User: The target is a nucleotidyl transferase AbiEii/AbiGii toxin family protein from the DPANN group.

Target sequence: MELWNEIVTEKSYNLLLELKKTSKFVLIGGWANWLYSQTAKSKDIDIYINFSDFFKLQNFFVSKGISINLNRKLNKYEVKTEEVDIDIYTPDHCNLIISCKDVFNKKMFKEMNGFGVVLPEVLLILKLNAEIQRHETIKGFKDRIDILSLLQKVKFDKNLLFKLSKEYGVDLGLIRQIIKESSKEYSYFFQDSENIRELKKFKLSLLKEMQPLF

Starting minibinder: FVFNLGSLDDLKKFLKEVFKRMKEKLGEGVGEEGRKLAEKLNKIIEEYEKKLDATDDEEEKEELMDELIDKVFEVLHKFFDNNNRDLFEFLQ

Predicted starting complex, target first:
Amino acid sequence: MELWNEIVTEKSYNLLLELKKTSKFVLIGGWANWLYSQTAKSKDIDIYINFSDFFKLQNFFVSKGISINLNRKLNKYEVKTEEVDIDIYTPDHCNLIISCKDVFNKKMFKEMNGFGVVLPEVLLILKLNAEIQRHETIKGFKDRIDILSLLQKVKFDKNLLFKLSKEYGVDLGLIRQIIKESSKEYSYFFQDSENIRELKKFKLSLLKEMQPLF
Amino acid sequence: FVFNLGSLDDLKKFLKEVFKRMKEKLGEGVGEEGRKLAEKLNKIIEEYEKKLDATDDEEEKEELMDELIDKVFEVLHKFFDNNNRDLFEFLQ
Repeated sequence: MELWNEIVTEKSYNLLLELKKTSKFVLIGGWANWLYSQTAKSKDIDIYINFSDFFKLQNFFVSKGISINLNRKLNKYEVKTEEVDIDIYTPDHCNLIISCKDVFNKKMFKEMNGFGVVLPEVLLILKLNAEIQRHETIKGFKDRIDILSLLQKVKFDKNLLFKLSKEYGVDLGLIRQIIKESSKEYSYFFQDSENIRELKKFKLSLLKEMQPLF
Repeated sequence: FVFNLGSLDDLKKFLKEVFKRMKEKLGEGVGEEGRKLAEKLNKIIEEYEKKLDATDDEEEKEELMDELIDKVFEVLHKFFDNNNRDLFEFLQ
């Protein structure tokens, strides 16, 4: 499924707005990416949260007859609604390469449009790690689109990216590989053949901007 | 199960409910380990009770309560994880 249904992404965003009213959390994943890039909306919600706010989510979902469930295999909490899935990462249950504890203790987030959102360098590291794990899947295809959109729209602190890459063991060389080897992913940025020249300029621009990280 | 953790009294009521459910669902099998858990939680609560009494700043009180809740839940989660259970599943 290459494109999310617009009705589903609208319902996902409306739920995200309700969650914002009930608790403080730090947004990651597709919605965080969309806040930075405006390229692709998300159907799912992915958040880091501390315990002092997690029980507020518990109360919210219980009032709607919905349970928060622990996925022990993936070490995360999940909420499954009819159309929107929510992944919740807590200090005790987090399978992300950057732990929930680190995000809050090192303040790896900022406020954006009324949301707590991970820093774009953190989001990029998380997306690169996810792409490595699921490269051959439709989710890996989406990860590459999200990565390319961040590279286009965000001016990264390269020193911070180096620090994060070293600390969490994510190879920044993957960025070069994604820029060079993506193909159908670029159809989300450009029209077909009439944009071949613009595509080459886009790739060269991204490679030049990111070259110091290689 | 819905709970309010906005005050020290609310937190104490929540912990009483947790221990009540531990006794009902787990029985006397949690005896010594349950007592050690209660002792650890009481020590944390006593520490924060002193900090809360030492300030009249409402914003500082909220920060202290958030910190206390985070520490209490960290201890509870570790206890239940060590017993192959999840705290929130257990409370449901």

Expert: All structures and changes in binding described here come from computation, not measurement.

User: What does F1Y+F3Q+F73M do to the binder? Phe1 grazes the target's Gln58, Asn59 and Val62, Phe3's backbone hydrogen-bonds to target Asn59, and Phe73, in helix 3, rests on target Phe51.

Expert: This mutant is predicted to bind worse, and has no reliable docked structure. Losing the aromatic pairing with target Phe51 may matter, but the mutations cannot be separated.

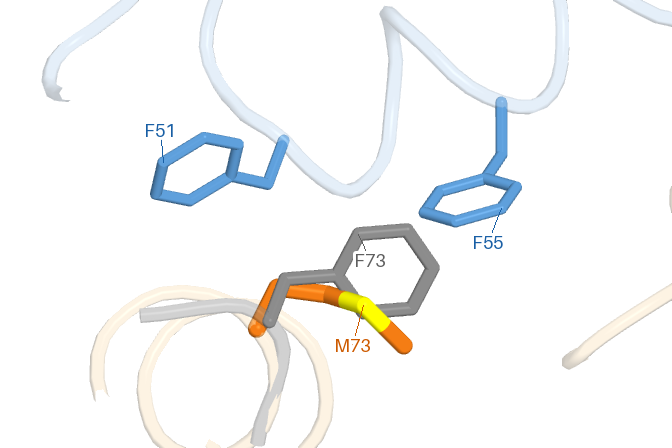
F73M beside target Phe51 and Phe55, with the old side chain gray, the new one orange and target residues blue. Each close-up shows one of several predicted models, with close polar atoms joined by dashes; the text follows the consensus of the predictions, so the two can differ.

User: And F3Y+A38K? Phe3 has that backbone bond, while Ala38, in helix 2, makes no lasting target contact.

Expert: Predicted affinity is about the same, so the parent sequence stays. Tyr3 lies against target Phe55 instead of bonding to Asn59, and Lys38 remains uninvolved. Hydrogen bonds appear elsewhere, to target Ser52, Asp92 and His93, without a net benefit.

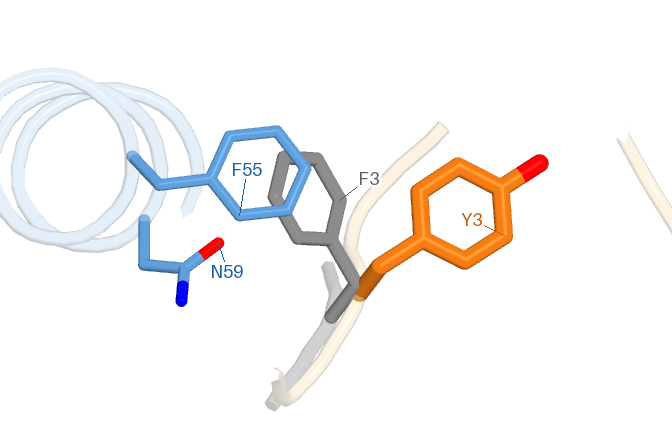
F3Y with target Phe55 and Asn59.

User: What about D81T+D86L? Asp81, in helix 3, sits near the target's like-charged Asp92. Asp86, in the following loop, touches target Leu70 and Tyr77 and hydrogen-bonds to the tyrosine.

Expert: Computed binding goes down, and the binder's placement is uncertain. Leucine cannot supply that hydrogen bond, which may outweigh any relief of repulsion at position 81.

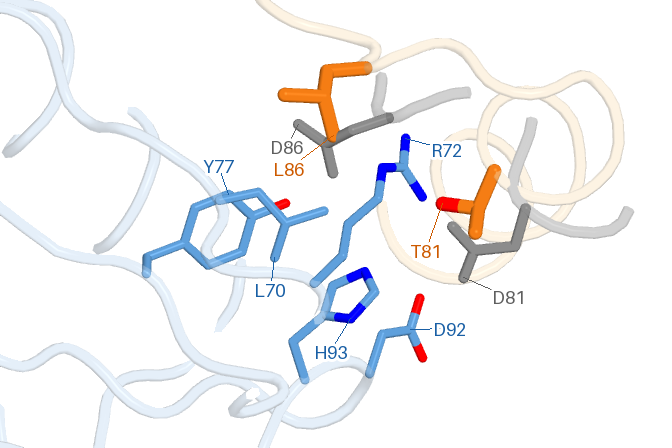
D86L and D81T around target Leu70, Tyr77 and Asp92.

User: How does L5M+D66F+N84L fare? Loop residue Leu5 leans on target Phe55, Asp66 in helix 3 meets target Ser52, and loop residue Asn84 brushes target Arg72.

Expert: It is expected to reduce affinity sharply, with no dependable complex emerging. A bulky phenylalanine may suit the polar surface around target Ser52 poorly, though either other mutation could contribute.

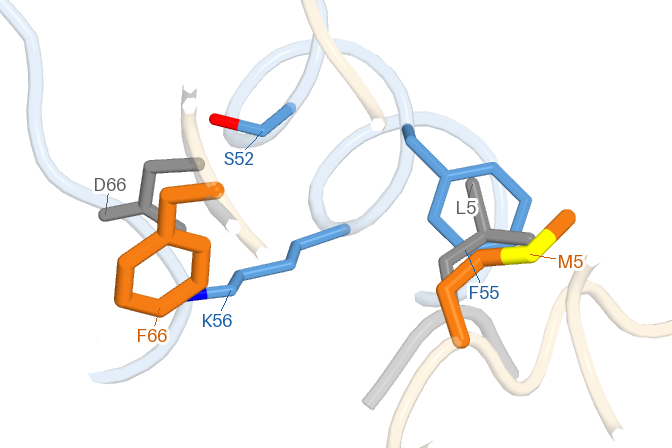
D66F and L5M near target Ser52, Phe55 and Lys56.

User: What happens with H77Q+D81N+N84G? His77, in helix 3, contacts target Phe51 and Asp92, Asp81 is close to that same aspartate, and Asn84 skims target Arg72.

Expert: This mutant is predicted to bind far better and becomes the parent sequence. Gln77 keeps the histidine's contacts and adds a hydrogen bond to target Tyr77. Asn81 hydrogen-bonds to target Asp92, while Gly84 has no steady partner. The binder's Phe88 also gains contacts with target Phe51 and Gln58. Replacing charge repulsion with a hydrogen bond plausibly helps, although no mutation is isolated.

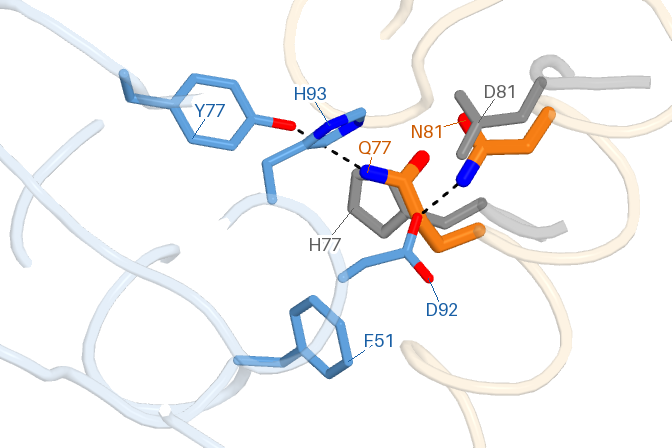
H77Q and D81N with target Phe51, Tyr77 and Asp92.

User: What about F3Y+E89Q? Phe3 now touches target Phe55 as well as Asn59. Glu89, in helix 4, lies on target Leu70 and forms a salt bridge with target Arg72.

Expert: Predicted affinity is higher, and both mutations carry forward. Tyr3 retains only the Phe55 contact. Gln89 stays on Leu70 and trades the salt bridge for a hydrogen bond to the backbone of target Ile68. An amide can donate to a backbone carbonyl where a carboxylate cannot, which may explain the gain, but Tyr3 could share in it.

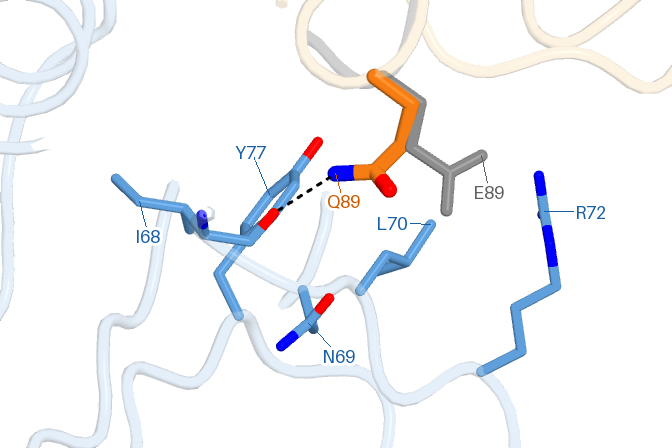
E89Q among target Ile68, Leu70 and Arg72.

User: And I69M+D70S+Q89R? In helix 3, Ile69 sits against target Ser52, while Asp70 touches target Asn50 and hydrogen-bonds to Ser52's backbone and side chain. Gln89 engages target Ile68 and Leu70.

Expert: Computed binding goes down steeply. Met69 and Ser70 only graze target Ser52, and Arg89 scarcely reaches Leu70. Hydrogen bonds vanish in separate regions, probably because serine is too short and arginine too long to reproduce them.

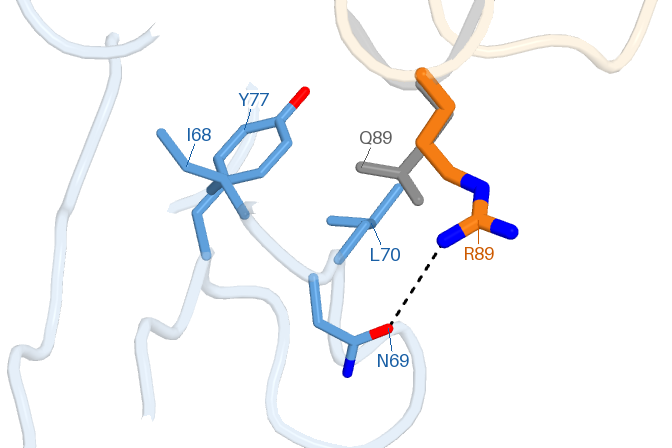
Q89R beside target Ile68, Leu70 and Tyr77.

User: What does L5S+L91V do? Leu5 and the helix 4 residue Leu91 both press against target Phe55.

Expert: The mutant is predicted to bind much worse. Ser5 has no stable contact, Val91 just brushes target Gln58, and the binder's Asp70 slips off target Asn50. The smaller side chains likely leave Phe55's hydrophobic ring poorly covered.

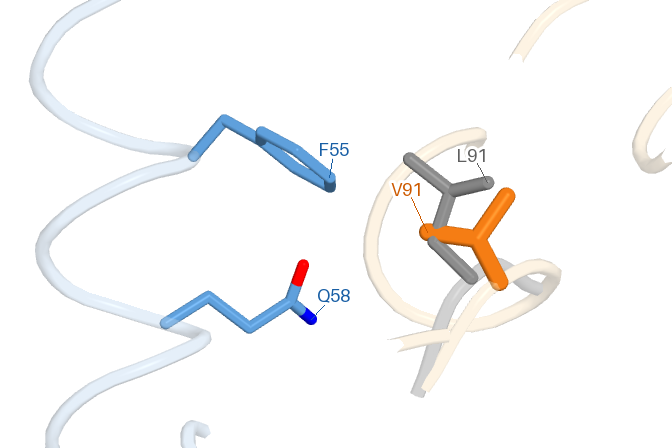
L91V with target Phe55 and Gln58.

User: How about F1Q+L41V+R85L? Phe1 lightly touches target Phe55 and Asn59, Leu41 in helix 2 has no regular target contact, and loop residue Arg85 skims target Arg72.

Expert: These mutations are expected to enhance affinity, giving a new parent sequence. Gln1 and Val41 have no steady partners, and Leu85 still only skims Arg72. The binder's Asp66 also comes near the like-charged target Asp53. Removing a positive charge beside Arg72 might help, but the contacts do not explain the improvement.

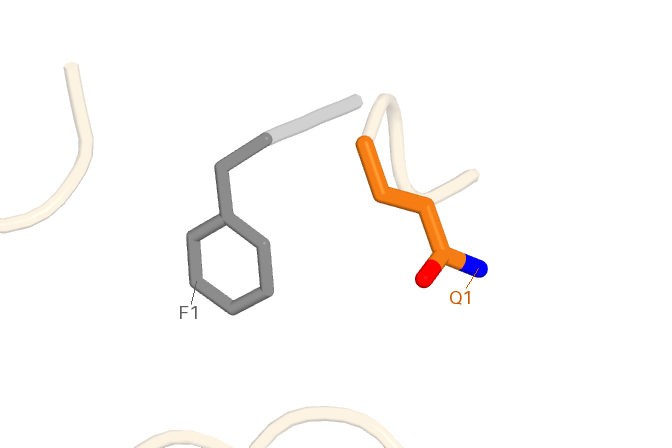
F1Q, with no target residue close enough to draw.

User: What about F73I+N81D+D86L? Phe73 lies against target Phe51 and Phe55, Asn81 bonds to target Asp92, and Asp86 touches target Leu70 and bonds to Tyr77.

Expert: Predicted affinity is far lower, and no trustworthy arrangement is found. The mutant removes an aromatic ring, puts a negative charge back at position 81 and gives up the bond to target Tyr77. Any of these could be responsible.

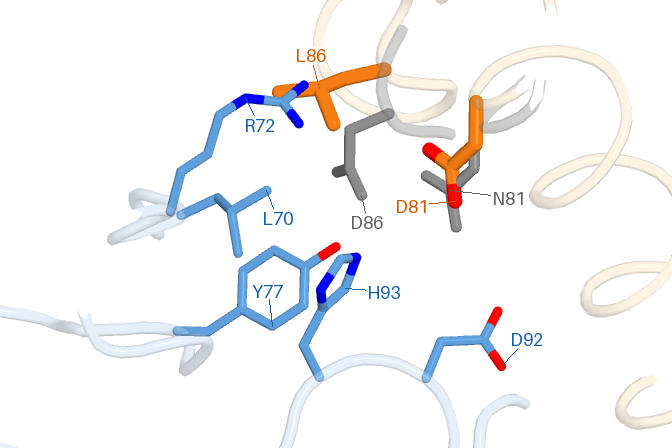
D86L and N81D near target Leu70, Tyr77 and Asp92.

User: And I69T+D86Q? Ile69 rests on target Ser52, and Asp86 holds target Leu70 and Tyr77.

Expert: Computed binding falls a long way, leaving the binding mode unresolved. Glutamine can still hydrogen-bond, so position 86 may need aspartate's length or charge. Alternatively, the smaller, more polar Thr69 may weaken the packing.

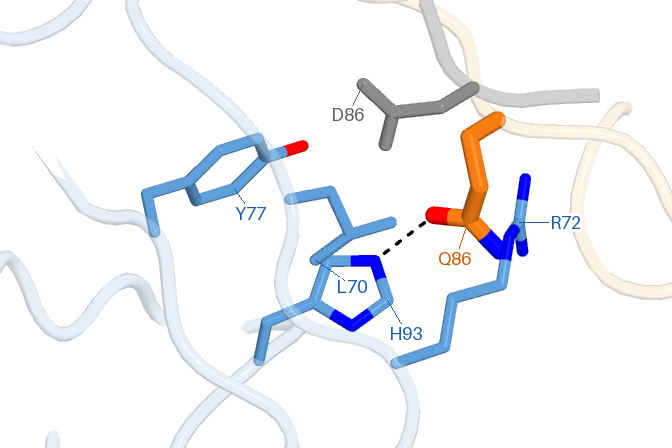
D86Q with target Leu70, Tyr77 and His93.

User: What happens with D70V+F73D+D86P? Asp70 hydrogen-bonds to target Phe51 and Ser52, Phe73 covers target Phe51 and Phe55, and Asp86 bonds to target Tyr77.

Expert: It is predicted to bind far worse, without a credible docked structure. Valine and proline side chains cannot hydrogen-bond, and Asp73 would bring charge to a hydrophobic patch, so several causes are plausible.

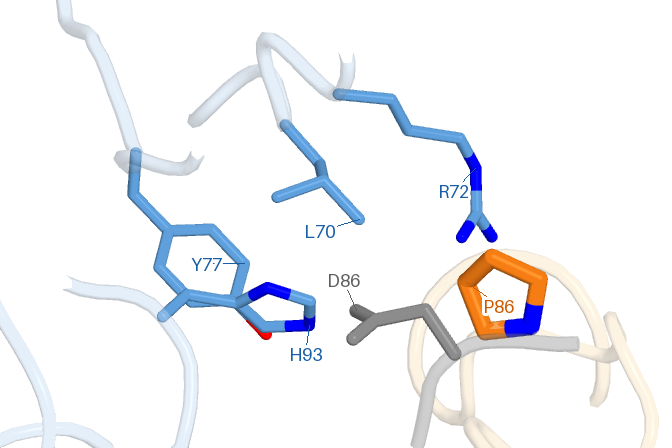
D86P laid onto the earlier design's pose, near target Leu70 and Tyr77.

User: What does I44L+E46D do? Both positions are in helix 2, with no sustained target contact.

Expert: Computed binding is essentially unchanged, and the parent sequence is kept. Neither Leu44 nor Asp46 engages the target, as might be expected of conservative swaps outside the interface.

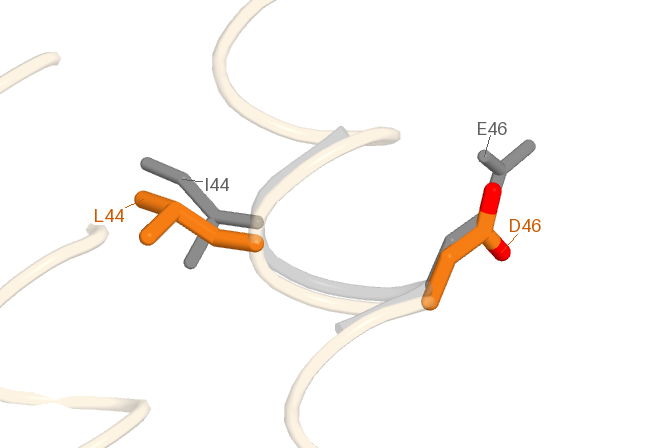
I44L and E46D, with no target residue close enough to draw.

User: And E39K+E47K? These helix 2 glutamates also lack steady target partners.

Expert: Predicted affinity stays about level, so neither is adopted. The lysines find no partners either, suggesting that charge matters little at these positions.

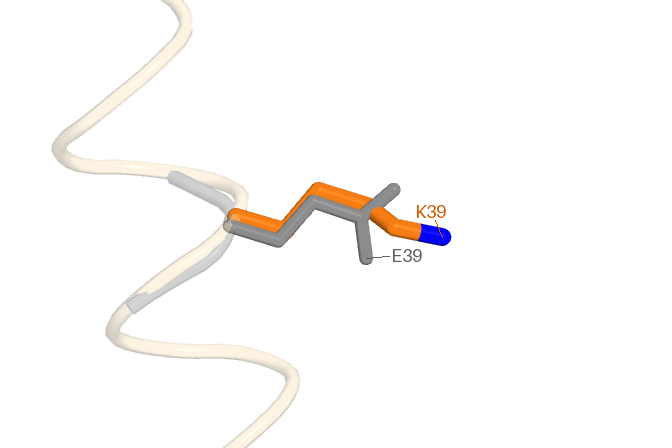
E39K, with no target residue near enough to show.

User: How does L5F+I69V+E74M fare? Leu5 contacts target Phe55, Ile69 target Ser52, and Glu74, in helix 3, target Phe51.

Expert: This mutant is expected to reduce affinity greatly. Each new side chain keeps its partner, and Met74 also reaches target Pro91 and Lys101. However, the binder's Asp66 loses a salt bridge to target Lys56 and its proximity to Asp53, and Phe88 stops packing against target Gln58. Altered side-chain sizes may shift the fit enough to outweigh the added contacts.

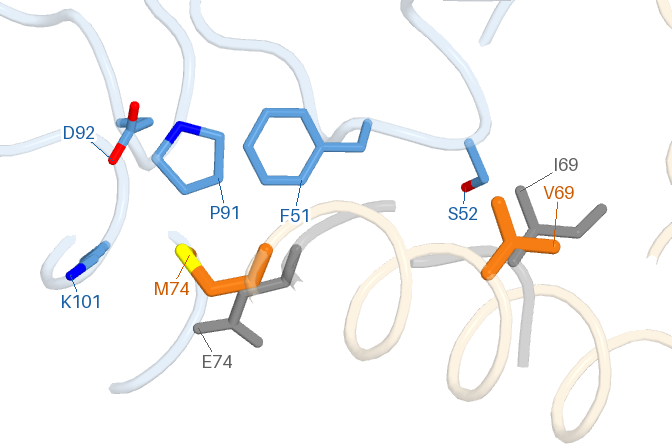
E74M and I69V with target Phe51, Ser52, Pro91 and Lys101.

User: Which design is best overall?

Expert: The one carrying F1Q+F3Y+L41V+H77Q+D81N+N84G+R85L+E89Q, which has a confidently modelled interface and is predicted to bind far better than the start.

Final sequence: QVYNLGSLDDLKKFLKEVFKRMKEKLGEGVGEEGRKLAEKVNKIIEEYEKKLDATDDEEEKEELMDELIDKVFEVLQKFFNNNGLDLFQFLQ

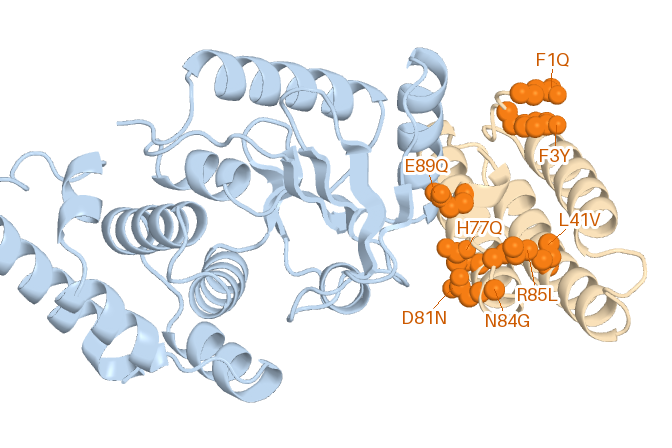
The whole final complex, with the target pale blue, the binder pale orange and side chains that differ from the start as orange spheres.

User: What does this target want from a binder?

Expert: The predictions favor hydrophobic cover for target Phe51 and Phe55, supplied by the binder's aromatic Phe73 and Phe88, with Leu5, Phe14 and Leu91 also against Phe55.

Around that patch, they favor well-fitted polar groups. The binder's Asp70 bonds to target Phe51 and Ser52, with Ile69 packed alongside, Asp86 bonds to target Tyr77, and Asp66 pairs with target Lys56. Neutral amides suit binder positions 77 and 81, facing target Asp92, and positions 89 and 92, beside the backbone of target Ile68.

They disfavor a negative charge at binder position 81, shrinking the leucines on target Phe55, and replacing the binder's Ile69, Asp70, Phe73 or Asp86. These lessons are inferences, since every mutant combines mutations. The helix 2 positions tried appear tolerant and offer no direct grip on the target.